User: The target is a bacterial KTSC domain-containing protein, and the site mixes arginines, aspartates and tyrosines, many of them on loops. How can an antibody Fv satisfy opposite charges so close together while also covering aromatic rings?

The target sequence is MDYFSGNRLDSAVGDDGMPILRSSAIHRAEYNSGSRTLSIWFVESGGPYDYYGVPDAVYHGLINARSAGTYFNDNIRDRYRSNR

The starting Fv is VH: QVQLLESGGKLVKPGGSLRLSCAASGFTFSRYDMIWIRQAPGKGLEWISYIDAPGGVTIYADSLMGRFTISRDNAKNSLYLQMNSLRTEDTAVYYCARNSKDVDDPDTDIDGYQHWGQGTLVTVSS VL: DIVMTQSPLSLPVTPGEPASISCRSSQSLQVPKGKIFLEWYLQKPGQSPQLLIYLGSKRASGVPDRFSGSGSGTDFTLKISRVEAEDAGVYYCMQDLQSPRTFGGGTKVEIK

Computed backbone of the complex, before any changes:
């Protein structure tokens, strides 16, 4: 089920409740705020690639970016340790 | 075997510019990420800049972004730090360091900065 | 930025006795699968820093087994079981979880 109630505006979400990303390079992103772990599935290489210690603001920057792929390279890549 | 040798540190007036070099030998330079770290006299260590092995990703400590530029020339086995608009608080010994991980061997469980140069002193004073 | 706090600032130790150095981080350095992104470095007088411990507890190549790292979450300890004269210097912890990487303020170990 895909909806927003009369809450604050967030990024659009897809049918699975996940944010719709503006990227041909990144298929899916999930974020666990408790562990501060950002999981990314890339179109070419799949996933998840887990990134550790990622602040909420960085996750929200990714899902709201004009290009999620560009945002990843500028703000996430090599800045946070990953499982891969 | 692995050697890192910084050079270029000298006395510079505030507002001046200076380029530091780090010459690498004894390993395949292009397979390692590189780091600049500085230490003000009598003070602790400060991580200031990073460049990945191909030179495509650069990262700076927040307070230094815009005045300093890290670069590398893999054909010359050399790492650089261009420092502009120097301030007295930039006075420090500057070290280059090598990330321990070989980028072509990602499965190793090795980490940290095993190899450091001897440092080069930058003094910013009127 | 992750703040790293070391104690004590200065640690005089009699040769042959143990030493213990504390490091605390403002955020957990331990990730869900258990890895700890914390390192310890020693800077001997007049020398460049050298890596002692990585991933919280693993000794770097050539580091004697009298050095051990432990801890979890936000609290970490470096122990020297029997201090030798060559162990004098300033010890730094560093978080290696995210950029900018940050060091603790250092602990000066003096042999008395």
């Amino acid at each position: 089920m895909d909806y927003f109630s009369g809450n604050r505006l967030d990024s659009a979400v897809g049918d699975d409740g996940m944010p719709i990303l503006r990227s041909s390079a990144i298929h899916r992103a999930e974020y666990n705020s408790g562990s501060r772990t950002l999981s990314i599935w890339f179109v070419e290489s799949g996933g998840p690639y887990d990134y550790y210690g990622v602040p909420d603001a960085v996750y929200h920057g990714l899902i709201n970016a004009r290009s999620a792929g560009t945002y990843f390279n500028d703000n996430i890549r090599d800045r946070y340790r990953s499982n891969r | 075997q692995v050697q890192l040798l910084e050079s270029g540190g000298k006395l510079v007036k505030p507002g001046g510019s200076l380029r530091l070099s780090c010459a690498a030998s004894g390993f395949t330079f292009s397979r390692y990420d590189m780091i600049w770290i500085r230490q003000a006299p009598g003070k602790g260590l400060e991580w200031i800049s990073y460049i990945d092995a191909p030179g495509g990703v650069t990262i700076y400590a927040d307070s230094l972004m815009g005045r300093f530029t890290i670069s590398r020339d893999n054909a010359k086995n050399s790492l650089y730090l261009q420092m502009n608009s120097l301030r007295t608080e930039d006075t420090a010994v500057y070290y280059c360091a090598r990330n321990s991980k070989d980028v072509d061997d990602p499965d190793t469980d090795i980490d940290g900065y095993q190899h450091w140069g001897q440092g080069t002193l930058v003094t910013v004073s009127s | 930025d992750i703040v790293m706090t070391q104690s004590p600032l200065s640690l005089p130790v009699t040769p042959g006795e143990p030493a213990s150095i504390s490091c605390r981080s403002s955020q957990s350095l331990q990730v869900p699968k258990g890895k700890i992104f914390l390192e310890w470095y020693l800077q001997k007088p007049g020398q460049s820093p050298q890596l002692l411990i990585y991933l919280g507890s693993k000794r770097a190549s050539g580091v004697p087994d009298r050095f051990s790292g432990s801890g979890s979450g936000t609290d970490f300890t470096l122990k020297i079981s029997r201090v030798e004269a060559e162990d004098a210097g300033v010890y730094y912890c560093m978080q290696d979880l995210q950029s900018p990487r940050t060091f603790g303020g250092g602990t000066k170990v003096e042999i008395k």

Model: It has to place charges, hydrogen bonds and nonpolar surface precisely. All the structures and binding effects here come from computation rather than measurement. Numbering is sequential along each chain; H: and L: mark the binder's heavy and light chains, and unprefixed residues belong to the target.

At the start, CDR-H2 sits against D78 and R79, CDR-L1 meets Y52 and R36, and CDR-L3 runs along R79, Y80 and R81. H:D111 in CDR-H3 forms a salt bridge with R81.

User: What does P to Y at position L:32 do?

Model: Computed binding goes down sharply. L:P32, in CDR-L1, rests against Y52, and with tyrosine there is no reliable pose from which to read new contacts. The bigger ring may not fit, or the loop may need proline's rigidity.

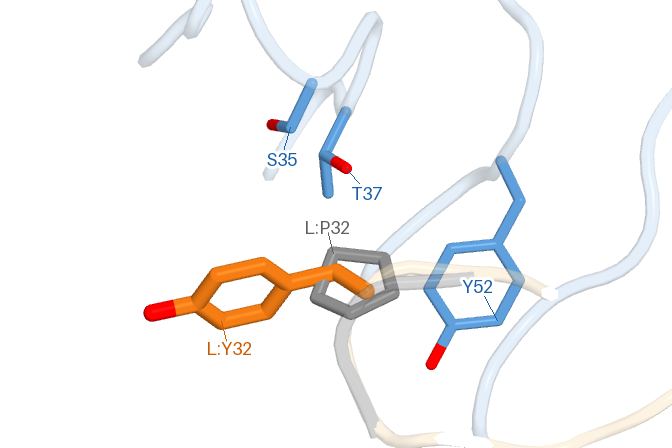
P to Y at L:32 near S35, T37 and Y52, with the old side chain gray, the new one orange and target residues blue. The close-ups each come from a single predicted structure, whose polar contacts are dashed; a bond that most other predictions lack is treated as absent in the text.

User: And P to S at the same position?

Model: This also ranks far worse than the starting design, again without a dependable pose. Since both a small and a large replacement fare badly, bulk alone is an unlikely explanation. Proline probably matters for restraining the backbone and laying a nonpolar ring against Y52.

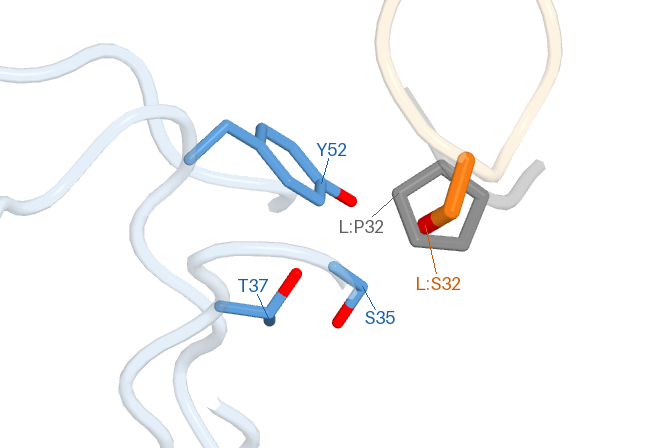
P to S at L:32, with target residues S35, T37 and Y52.

User: What about V to M at position L:31?

Model: Predicted affinity is much lower. L:V31 also leans on Y52, and the methionine variant cannot be placed with confidence. Both side chains are nonpolar, so valine's short, branched shape may be what suits this spot.

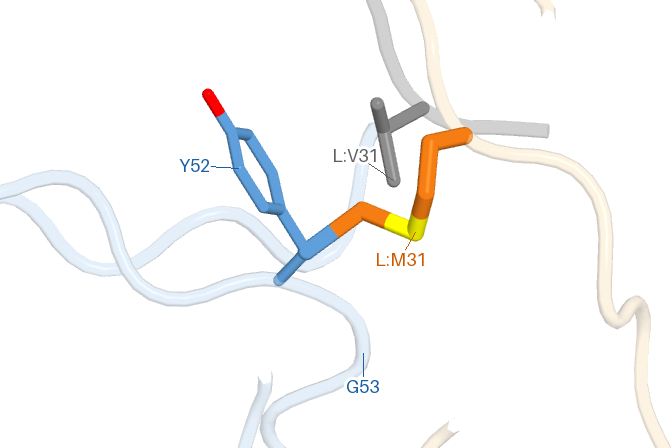
V to M at L:31, beside Y52 and G53.

User: On the heavy chain, how does I to Y at position H:59 fare?

Model: It ranks worse. H:I59, in CDR-H2, lies against D78 and R79. Tyrosine keeps that packing, extends it to R77 and hydrogen bonds to the R77 backbone, while L:R101 gains a hydrogen bond to the R79 backbone. These added contacts do not explain the decline, and the starting design remains the incumbent.

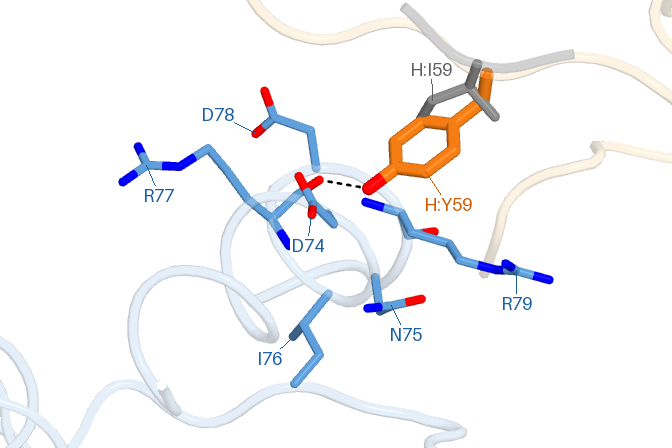
I to Y at H:59, with the target stretch from D74 to R79.

User: What happens with D to R at position L:96?

Model: The mutation is predicted to impair binding severely. L:D96, in CDR-L3, holds R81 through a salt bridge and a hydrogen bond involving the backbone. The variant has no trustworthy pose, but the likely cause is charge reversal: a positive group replaces R81's acidic partner, with L:R101 already close by.

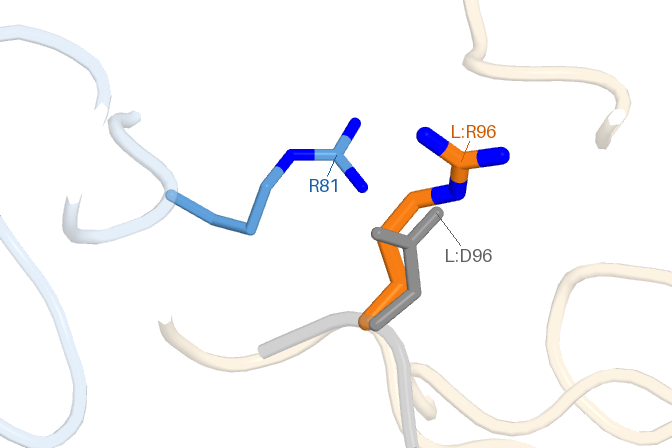
D to R at L:96 near R81, with the variant overlaid on the earlier design's pose.

User: And V to K at position H:57?

Model: Computed binding goes up, and this variant becomes the incumbent. H:V57 in CDR-H2 touches only D78. Lysine reaches farther, packing along R77 and D78 and hydrogen bonding to the backbone of N73 and D74. Those residues are helical, and their carbonyl oxygens are natural partners for an amino group. That benefit apparently outweighs bringing a positive charge near R79.

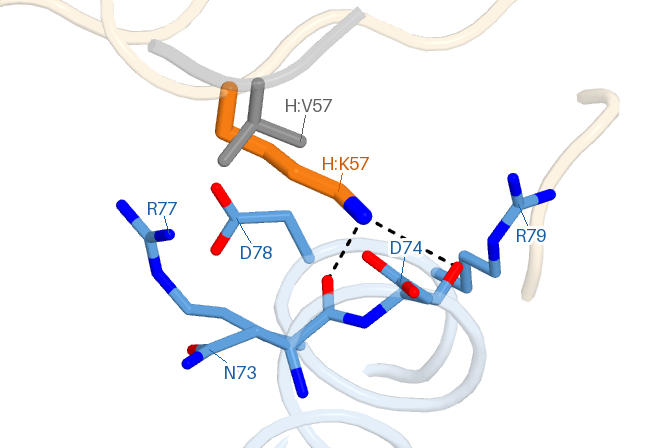
V to K at H:57, among N73, D74, R77, D78 and R79.

User: With H:K57 in place, what does F to Y at position L:37 do?

Model: Predicted affinity is lower than the incumbent's. L:F37, in CDR-L1, contacts both Y52 and R81, whereas tyrosine keeps only R81. L:L97 also trades its contact with Y52 for one with R81. The added hydroxyl seems to disturb the packing around Y52 without finding a hydrogen bond on the target.

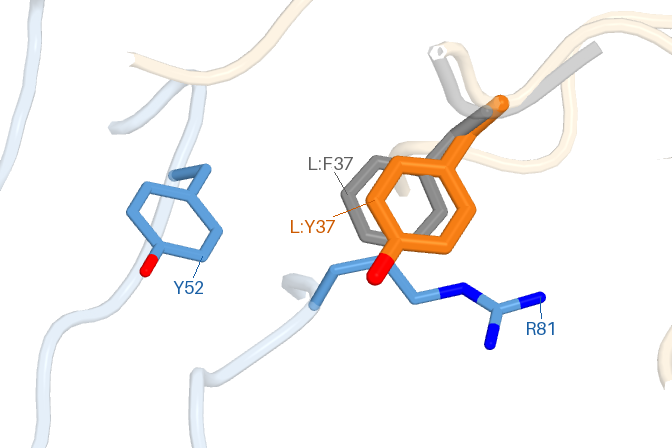
F to Y at L:37, with Y52 and R81.

User: How about L to A at position L:97?

Model: That variant ranks worse. L:L97, in CDR-L3, covers Y52 with its side chain and hydrogen bonds to R81 backbone to backbone. Alanine preserves the hydrogen bond but loses Y52, and L:S99 stops packing against R79. This suggests that leucine's nonpolar reach adds something the backbone cannot supply.

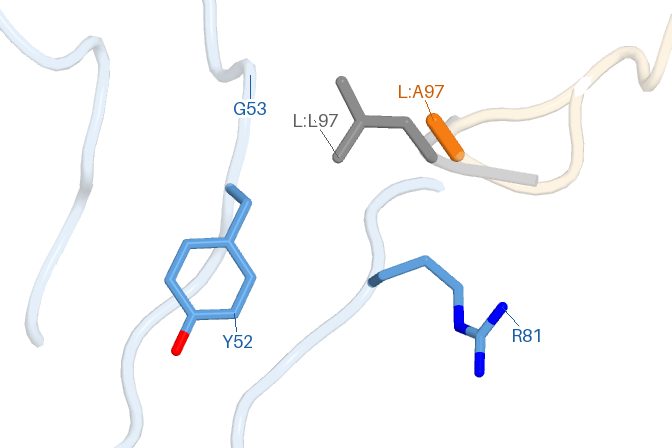
L to A at L:97, near Y52, G53 and R81.

User: What is the effect of Q to R at position L:98?

Model: It is predicted to improve binding, so L:R98 joins H:K57 in the incumbent. Glutamine at this CDR-L3 position packs against Y80. Arginine retains that contact and adds a hydrogen bond to the G53 backbone, and L:L97 now touches G53 too. As at H:57, a long basic side chain reaches target backbone, which plausibly repays the cost of a nearby like charge, here R36.

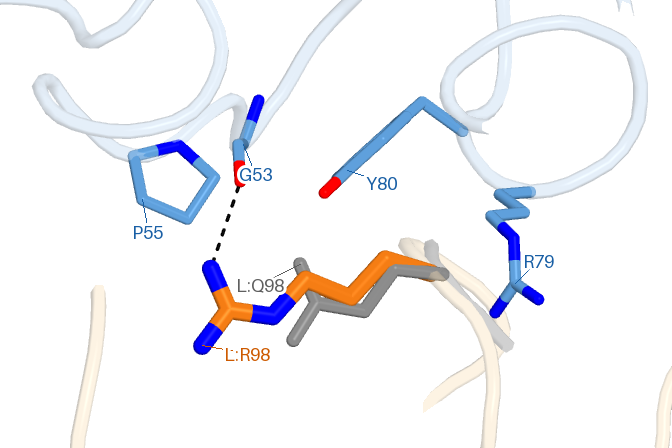
Q to R at L:98, with G53, P55, R79 and Y80.

User: And S to T at position L:99?

Model: Computed binding is essentially unchanged, and the incumbent keeps serine. Both residues pack against R79 and make the same backbone-to-backbone hydrogen bond with it, although L:F37 loses touch with Y52 in the variant. A bond made by the main chain may explain why the extra methyl matters so little.

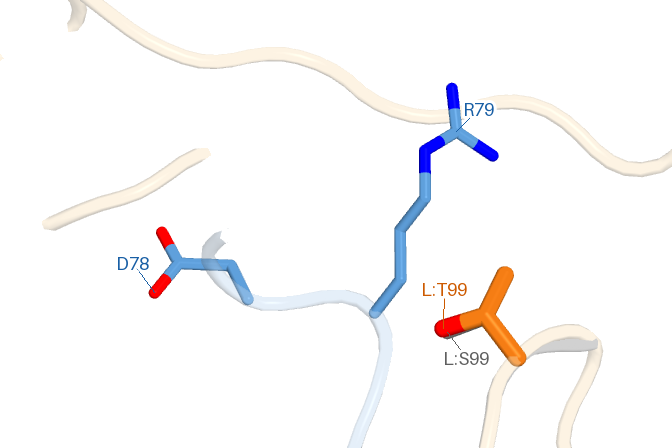
S to T at L:99, next to D78 and R79.

User: What about I to T at position H:59?

Model: It ranks far worse, and no convincing pose emerges. Threonine is branched like isoleucine but shorter and polar, so it probably covers D78 and R79 less well. Tyrosine also falls short here, which points to a preference for a medium-sized aliphatic side chain.

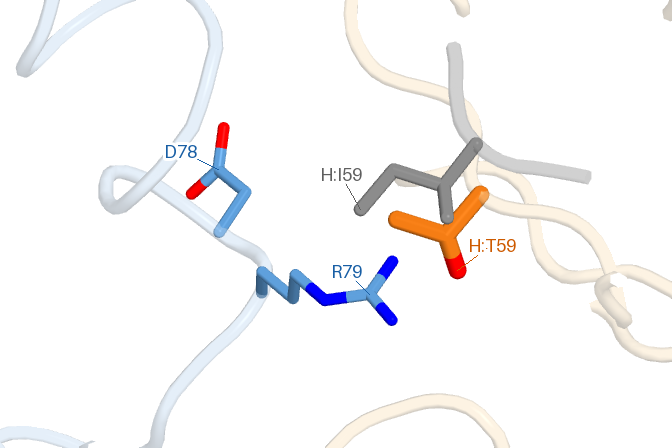
I to T at H:59, beside D78 and R79.

User: How does L to T at position L:97 compare with the incumbent?

Model: Predicted affinity is far lower. Leucine now packs against Y52 and G53 while bonding to the R81 backbone; with threonine, the pose is too uncertain to interpret. Like alanine, threonine lacks leucine's reach, and its hydroxyl and branching near the backbone may add further costs.

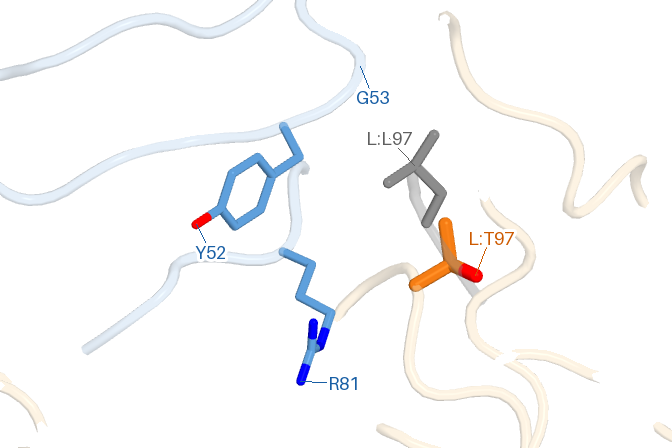
L to T at L:97, with Y52, G53 and R81.

User: What does Y to R at position H:50 do?

Model: Computed binding goes down steeply. H:Y50, in CDR-H2, both packs against D78 and hydrogen bonds to it. Arginine could in principle pair with that aspartate, yet the variant has no reliable pose. Tyrosine's rigid ring and well-placed hydroxyl may count for more than opposite charge, especially among so many target arginines.

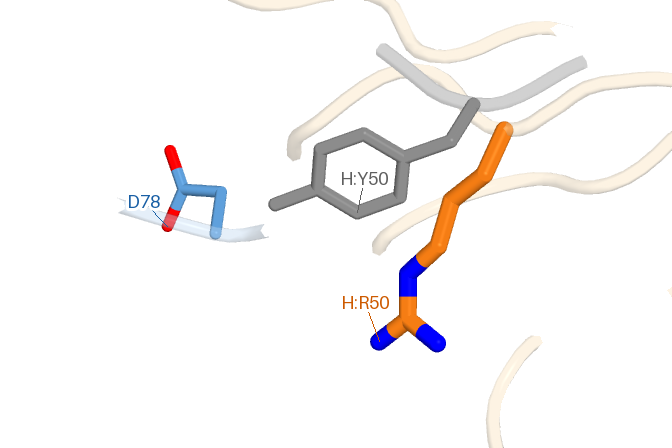
Y to R at H:50, near D78.

User: And D to Q at position H:52?

Model: This is predicted to impair binding greatly. In the incumbent, H:D52 of CDR-H2 sits near the like-charged D78 but also forms a salt bridge with R77. Neutral glutamine would remove both the repulsion and the bridge. Its pose is uncertain, so it is only an inference that the bridge matters more.

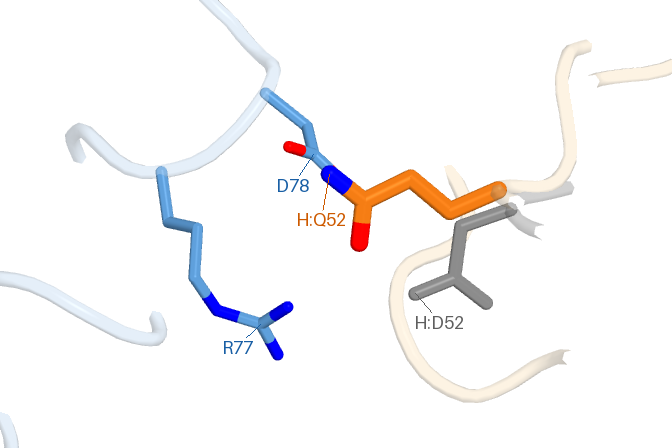
D to Q at H:52 near R77 and D78, with the variant overlaid on the earlier design's pose.

User: What about Q to W at position L:27?

Model: The variant ranks better and becomes the incumbent. L:Q27, in CDR-L1, hydrogen bonds to R36. Tryptophan gives up that bond and instead packs against R36, G53 and P55. A broad ring suits the flat surfaces of arginine, glycine and proline, and covering them is probably worth more than a polar bond that water can replace.

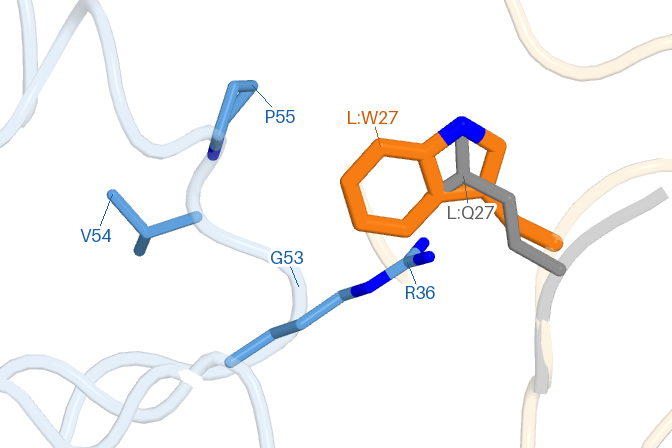
Q to W at L:27, with R36, G53, V54 and P55.

User: Which design is best overall?

Model: The one combining V to K at position H:57, Q to R at position L:98 and Q to W at position L:27. Its predicted affinity is far higher than the starting design's, and its interface is modelled with confidence.

Its sequence is VH: QVQLLESGGKLVKPGGSLRLSCAASGFTFSRYDMIWIRQAPGKGLEWISYIDAPGGKTIYADSLMGRFTISRDNAKNSLYLQMNSLRTEDTAVYYCARNSKDVDDPDTDIDGYQHWGQGTLVTVSS VL: DIVMTQSPLSLPVTPGEPASISCRSSWSLQVPKGKIFLEWYLQKPGQSPQLLIYLGSKRASGVPDRFSGSGSGTDFTLKISRVEAEDAGVYYCMQDLRSPRTFGGGTKVEIK

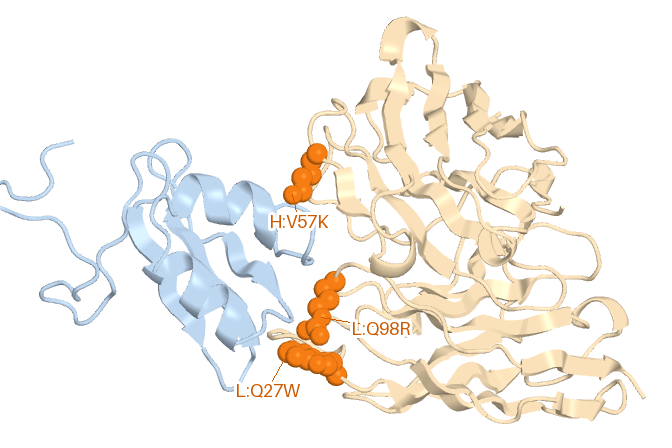
The whole final complex, with the target pale blue, the binder pale orange and the side chains that differ from the start as orange spheres.

User: So what does this target want from a binder?

Model: Around Y52, the predictions favor closely fitted nonpolar side chains: L:V31, L:P32, L:F37 and L:L97. Along R77 to R81, they favor acids at H:52 and L:96 facing the arginines, tyrosine at H:50 for D78, and isoleucine at H:59. H:D111 also pairs with R81, though its contribution is untested. L:97 and L:99 supply backbone hydrogen bonds, with serine or threonine acceptable at L:99.

Beyond that core, they favor long basic side chains that reach target backbone, lysine at H:57 and arginine at L:98, and a broad aromatic at L:27 over R36, G53 and P55. They argue against reshaping or adding hydroxyls to the cluster around Y52, removing the acids that pair with arginines, and adding positive charge merely because a target aspartate is near.